# Editing a nanobody against a stress-response A/B barrel protein

The target is a stress-response A/B barrel domain-containing protein.

Target sequence: MIRHFVFVKFKDSLSDADVAEMVRLFARMADEIDEVAAFEYGPNNSTEGLTKGLEHCFNLTFATVADRDAYLPHPKHEAFKDVFVPTIADVMVFDYEVAE

Starting nanobody, numbered sequentially rather than by an antibody scheme: EVQLVESGGGLVQPGGSLRLSCAASGFSLKLYGLSWVRQAPGKGLEWVATISEGGGKPDYVDSVQGRFTISRDNAKKSLYLQMNSLRAEDTAVYYCARRKVFRGVDEKLEQKRGQGTLVTVSS

Every structure and binding outcome here comes from computation, not from measurement.

## Trial 1: K30Y, F102R and E110Y

The binder's Lys30, in CDR1, forms a salt bridge with target Glu100. In CDR3, Phe102 rests against target Ala27, Ala30, Asp31 and Phe39, while Glu110 grazes Asp31. What happens with arginine at 102 and tyrosine at the other two positions?

Result: The variant is predicted to bind far worse, so the starting sequence remains the working design. It cannot be placed reliably on the target. Putting a charge on a largely nonpolar patch may be costly, but the three edits cannot be separated.

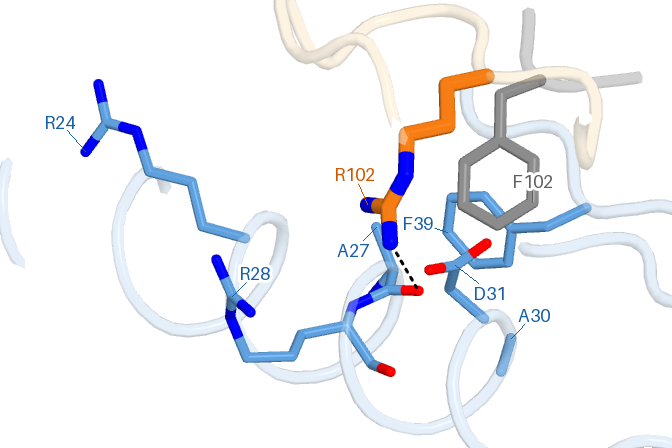
F102R, with the old side chain gray, the new one orange, and target residues including Ala27, Ala30 and Phe39 blue. Each close-up shows one of several predicted models, with close polar atoms joined by dashes; a bond that most other predictions lack is treated as absent in the text.

## Trial 2: F102M

Can methionine stand in for the binder's Phe102 ring against target Ala27, Ala30, Asp31 and Phe39?

Result: Predicted binding is about the same, and the edit is not kept. Met102 touches only Ala27 and Phe39, which suggests that a flexible nonpolar chain covers the essential part of this patch.

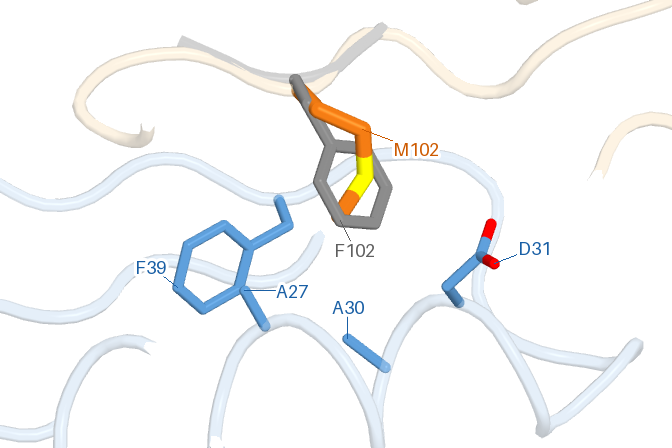
F102M beside target Ala27, Ala30, Asp31 and Phe39.

## Trial 3: E107Y

Glu107 in CDR3 lies against Arg24 of a target helix and forms a salt bridge with its Arg28. What does trading that charge for tyrosine do?

Result: This version is predicted to bind better and becomes the working design. Tyr107 lies along target Ala27, Arg28 and Asp31, hydrogen bonding to the last. Elsewhere, binder Val101 gains a backbone hydrogen bond with target Ala37, and binder Val105 reaches target Val23. A broad ring with a polar tip probably fits the helix more closely than glutamate does.

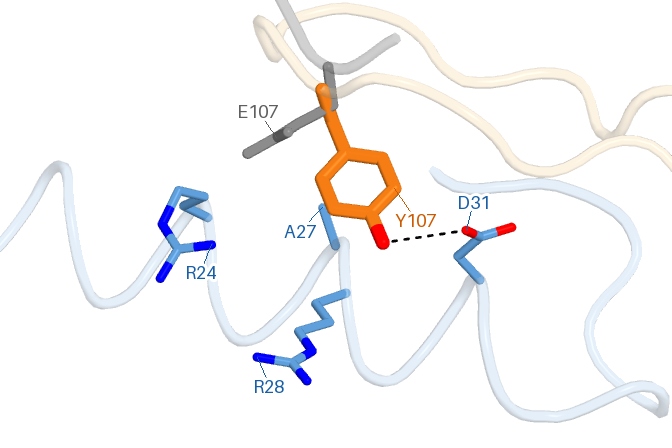
E107Y with target Arg24, Ala27, Arg28 and Asp31.

## Trial 4: L31D

Leu31 in CDR1 nestles against target Ala37 and Ala63. How does aspartate, similar in size but charged, fare there?

Result: Predicted binding is far worse, with no dependable bound arrangement, and leucine stays. The likely reason is that alanine methyl groups offer a carboxylate nothing to replace the water it must shed.

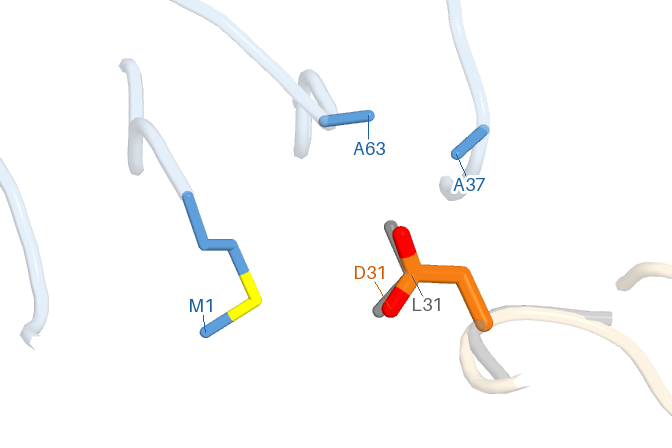
L31D laid onto the earlier design's pose, near target Met1, Ala37 and Ala63.

## Trial 5: S28A, K30H and E110S

In CDR1, Ser28 skims target Ala63 and Lys30 pairs with target Glu100. The binder's Glu110 now hydrogen bonds through its backbone to target Asp31, leaving two negative charges close together. What follows from alanine, histidine and serine, respectively?

Result: The design is predicted to bind better, and all three edits carry forward. His30 touches Glu100 and hydrogen bonds to it, while Ala28 remains marginal. Ser110 keeps the backbone bond and adds a side-chain hydrogen bond to Asp31. Replacing repulsion with a hydrogen bond is a plausible benefit, although no edit is tested alone.

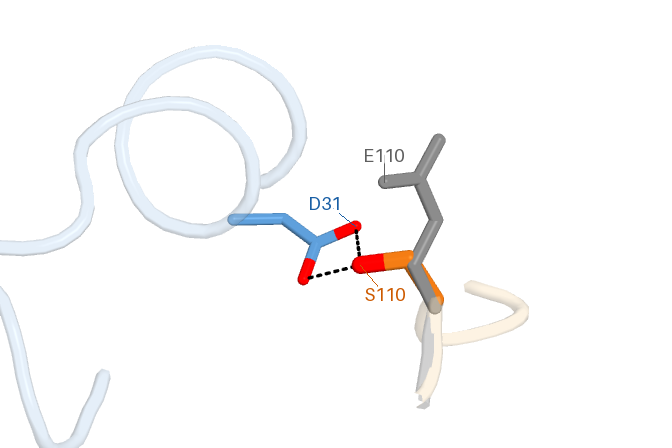
E110S next to target Asp31.

## Trial 6: L31I, R103S and Y107W

Binder Leu31 meets target Ala37 and Ala63, and binder Tyr107 lines the helix. Arg103 in CDR3 pairs its backbone with target Phe39 and Tyr41 and leans on Glu40 between them. What if these binder residues become Ile31, Trp107 and Ser103?

Result: The combination is predicted to bind worse and is dropped. Ile31 and Trp107 retain their predecessors' partners, with Trp107 adding target Arg24. Ser103 preserves the backbone pairing but loses Glu40, and binder His30 no longer rests on target Glu100. Those losses may explain the decline, though the responsible edit is unknown.

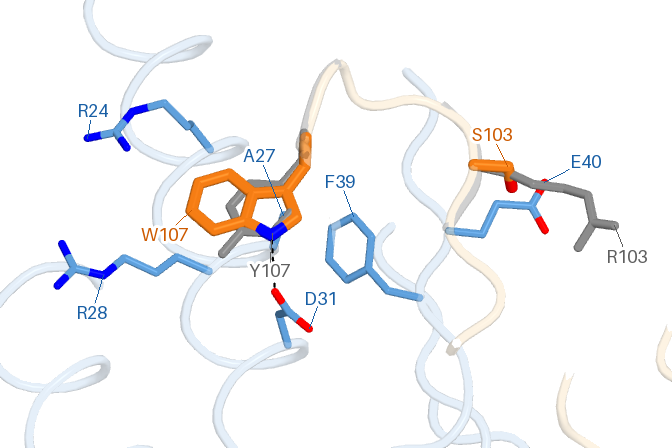
Y107W and R103S with target residues including Arg24, Asp31, Phe39 and Glu40.

## Trial 7: F102N and G104W

The binder's Phe102 covers the patch between target helix and strand, while Gly104, also in CDR3, only brushes target Tyr41. What comes of a small polar asparagine at 102 and a bulky tryptophan at 104?

Result: Binding is predicted to be far worse, so neither edit stays. Asn102 touches target Phe39 and hydrogen bonds to the backbone of Ala27. Trp104 spreads over target Val23, Ala27, Phe39, Glu40 and Tyr41, but binder Arg103 loses its backbone bond with Phe39 and its contact with Glu40. The added surface apparently cannot make up for disturbed strand pairing and the missing phenyl ring.

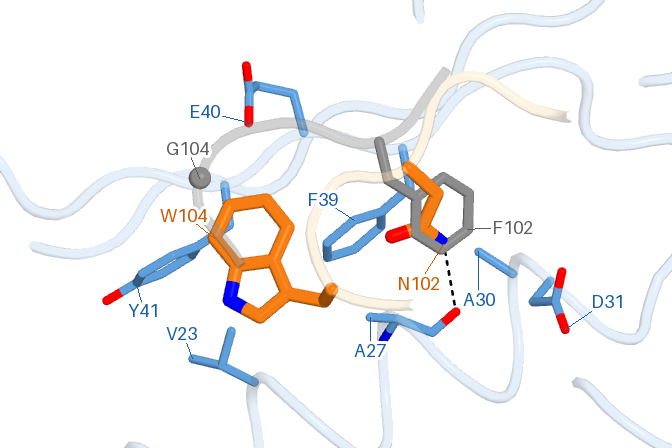
F102N and G104W among target residues including Val23, Ala27, Phe39 and Tyr41.

## Trial 8: K100M and D106Y

Lys100 in CDR3 hydrogen bonds to the backbone of target Ala30, Asp31, Ile33 and Val36. Binder Asp106 has no lasting contact with the target. How do methionine at 100 and tyrosine at 106 compare?

Result: The pair is predicted to bind far worse and is set aside. No trustworthy complex emerges. Suspicion falls on the lost lysine bonds, though this trial alone cannot establish that.

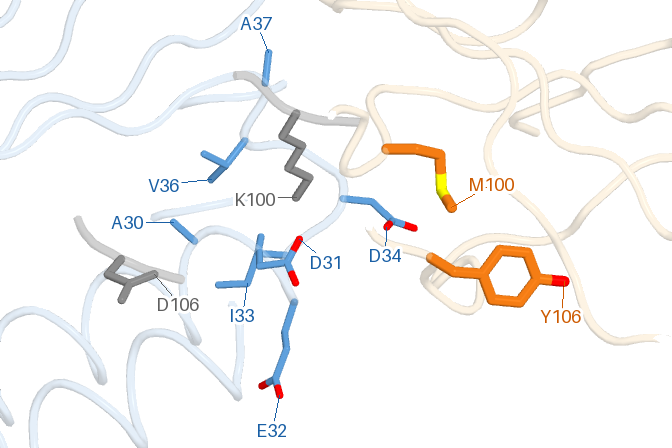
K100M and D106Y laid onto the earlier design's pose, with target residues including Ala30, Asp31, Ile33 and Val36.

## Trial 9: A28I and S110R

Binder Ala28 hardly reaches target Ala63, and binder Ser110 holds target Asp31 through both backbone and side chain. What do the larger isoleucine and arginine do in their places?

Result: The working design stands, as this variant is predicted to bind far worse. Ile28 now presses against Ala63, while binder His30 loses its packing against target Glu100. Arg110 touches Asp31 and keeps the backbone bond, but forms no salt bridge to replace serine's side-chain bond. Either position may be poorly suited to bulk.

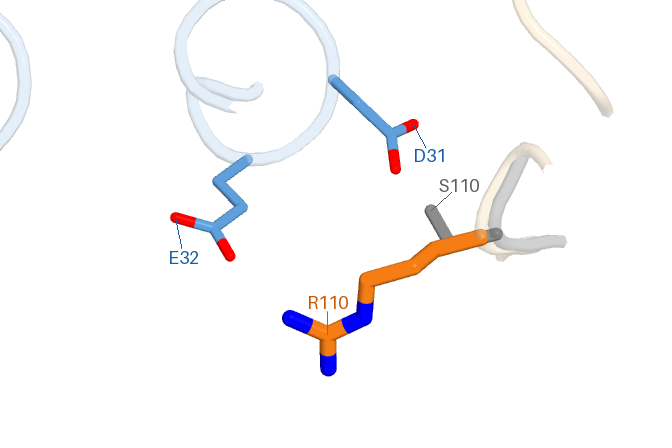
S110R beside target Asp31 and Glu32.

## Trial 10: L31G and K108G

Binder Leu31 covers target Ala37 and Ala63, whereas Lys108 in CDR3 makes only glancing contact with target Asp31. What happens when both become glycine?

Result: Far worse binding is predicted, without a reliable placement, and both edits are discarded. Removing leucine's nonpolar contact is a likely cause, and extra loop flexibility may contribute.

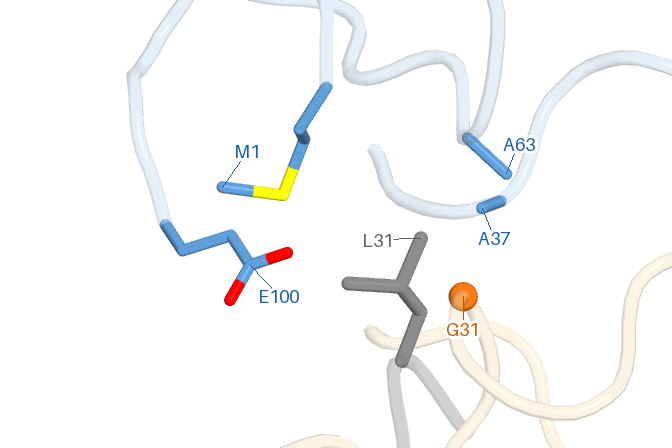
L31G with target Met1, Ala37, Ala63 and Glu100.

## Trial 11: K100M

Besides bonding to the target backbone, binder Lys100 lies against target Asp31, Val36 and Ala37. What does methionine do here as the only edit?

Result: It is predicted to bind far worse, again with no convincing complex, so lysine stays. This edit alone is enough to cause a drop like that in trial 8. Lysine's ammonium group probably anchors the binder among the carbonyl oxygens at the end of the target helix. Methionine has similar reach but cannot donate those hydrogen bonds.

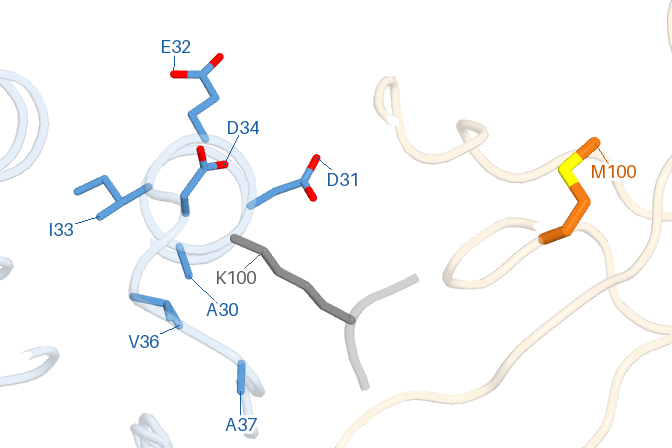
K100M laid onto the earlier design's pose, near target Ala30, Asp31, Ile33, Val36 and Ala37.

## Trial 12: F102W

Binder Phe102 sits on target Ala27, Ala30, Asp31 and Phe39. How does this patch respond to a larger aromatic ring?

Result: With tryptophan the design is predicted to bind worse, and phenylalanine is retained. Trp102 touches the same residues, so the contacts do not explain the drop. Since methionine is tolerated, size or shape may be the limit.

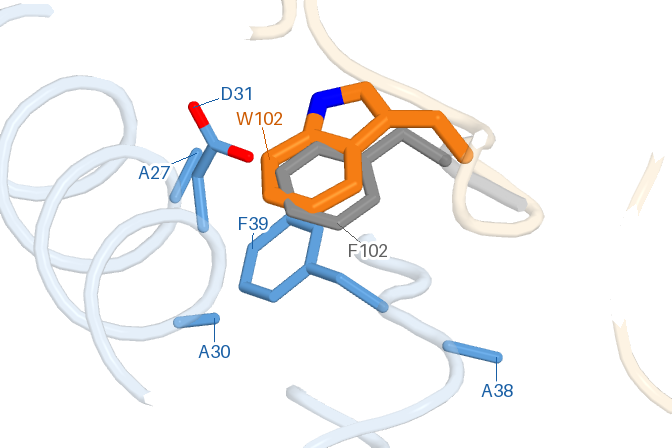
F102W against target Ala27, Ala30, Asp31, Ala38 and Phe39.

## Trial 13: V105I

Val105 in CDR3 contacts target Val23, Ala27 and Phe39. Does isoleucine's extra carbon matter?

Result: Predicted binding is essentially unchanged, and the working design is left alone. Ile105 adds target Arg24, but binder Tyr107 loses its hydrogen bond to target Asp31, and binder His30 eases away from target Glu100. The gain and losses may cancel.

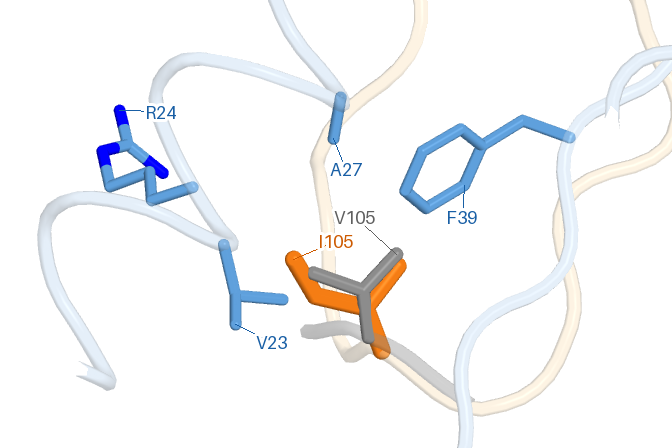
V105I with target Val23, Arg24, Ala27 and Phe39.

## Trial 14: F102K and G104W

Binder Phe102 occupies the patch around target Ala27 and Phe39, and binder Gly104 just reaches target Tyr41. What if lysine at 102 accompanies tryptophan at 104?

Result: The variant is predicted to bind far worse and is not adopted. Its position on the target is uncertain. A charge at 102 probably suits the nonpolar patch poorly, but Trp104, shared with trial 7, could also be responsible.

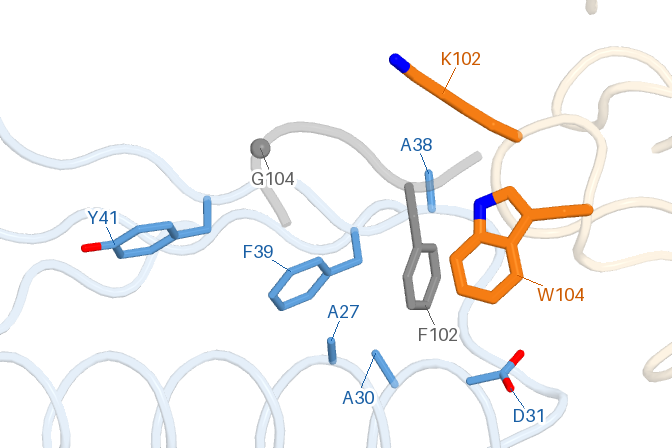
F102K and G104W laid onto the earlier design's pose, with target residues including Ala27, Phe39 and Tyr41.

## Trial 15: V105I and L109P

Binder Val105 touches target Val23, Ala27 and Phe39, and Leu109, further along CDR3, leans on target Asp31. How does isoleucine at 105 behave alongside proline at 109?

Result: Better binding is predicted, and both edits join the working design. Because V105I alone makes little difference, proline appears to matter, by itself or together with isoleucine. The contacts do not explain the gain: Ile105 touches only Val23 and Phe39, and Pro109 scarcely meets Asp31. Binder Val101 also loses its backbone bond with target Ala37, and binder Lys112 its salt bridge with target Asp34. Proline may stiffen the loop in a suitable shape.

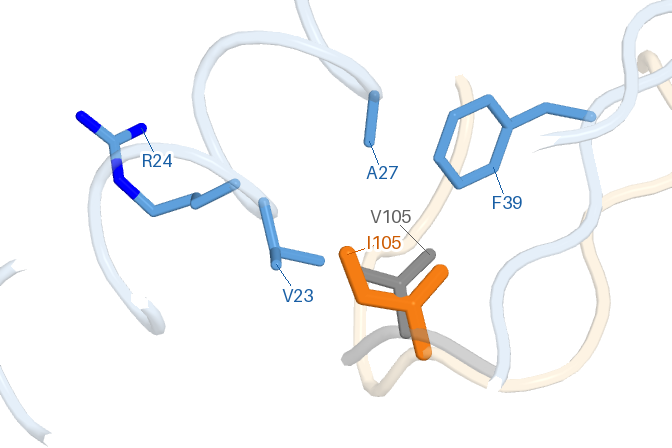
V105I near target Val23, Arg24, Ala27 and Phe39.

## Trial 16: L31W, Y107E and S110N

Binder Leu31 rests on target Ala37 and Ala63. In CDR3, Tyr107 lies along the target helix and, like Ser110, hydrogen bonds to its Asp31. What do tryptophan, glutamate and asparagine, respectively, bring?

Result: This set is predicted to bind far worse and is left out. Trp31 keeps Ala37 but trades Ala63 for target Met1 and Thr61. Glu107 makes only a salt bridge with target Arg28, and Asn110 keeps only the backbone bond. Binder Arg98 gains a salt bridge with target Asp34, yet binder Tyr32 and Lys100 lose target Ala37, and binder Phe102 loses target Ala30. The new charge pairs seem not to compensate for the looser fit.

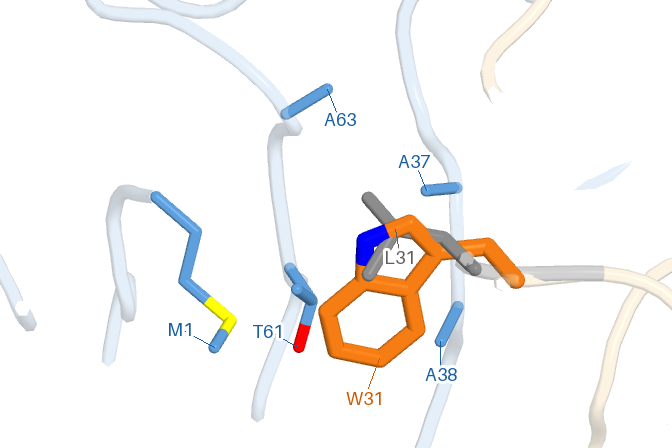
L31W among target Met1, Ala37, Ala38, Thr61 and Ala63.

## The final design: S28A, K30H, V105I, E107Y, L109P and E110S

The best design comes from trial 15. It is predicted to bind far better than the start, and its interface is modelled with confidence.

Final sequence: EVQLVESGGGLVQPGGSLRLSCAASGFALHLYGLSWVRQAPGKGLEWVATISEGGGKPDYVDSVQGRFTISRDNAKKSLYLQMNSLRAEDTAVYYCARRKVFRGIDYKPSQKRGQGTLVTVSS

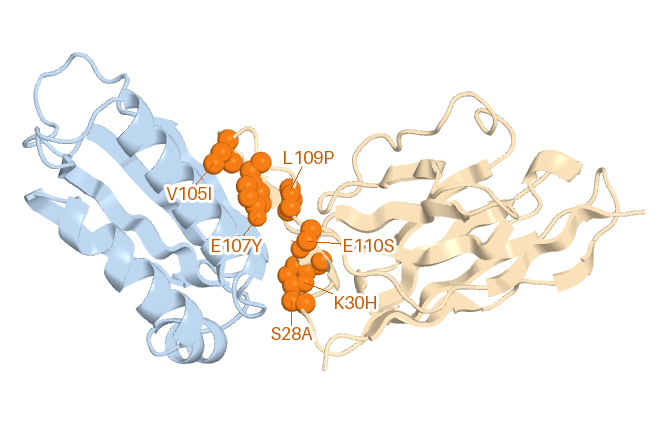
The final complex, with the target pale blue, the binder pale orange and side chains that differ from the start as orange spheres.

## What this target wants from a binder

The predictions favor a CDR3 that grips both helix and strand. Binder Lys100 bonds to the backbone at the helix end, while binder Val101 and Arg103 pair with the strand at target Phe39 and Tyr41. Moderately sized nonpolar side chains suit the surrounding patches: leucine at binder position 31, phenylalanine or methionine at 102, and valine or isoleucine at 105.

Around target Asp31, the favored binder residues are Tyr107 and, on evidence from combined edits, Pro109 and Ser110. In CDR1, His30 and Tyr32 round out the interface against target Glu100 and Ala37.

The predictions argue against removing the binder's Lys100 amine, placing aspartate at 31 or enlarging 102 to tryptophan. Polar or charged residues at 102 and bulk at 28, 104 or 110 also look unfavorable, although these appear only alongside other edits.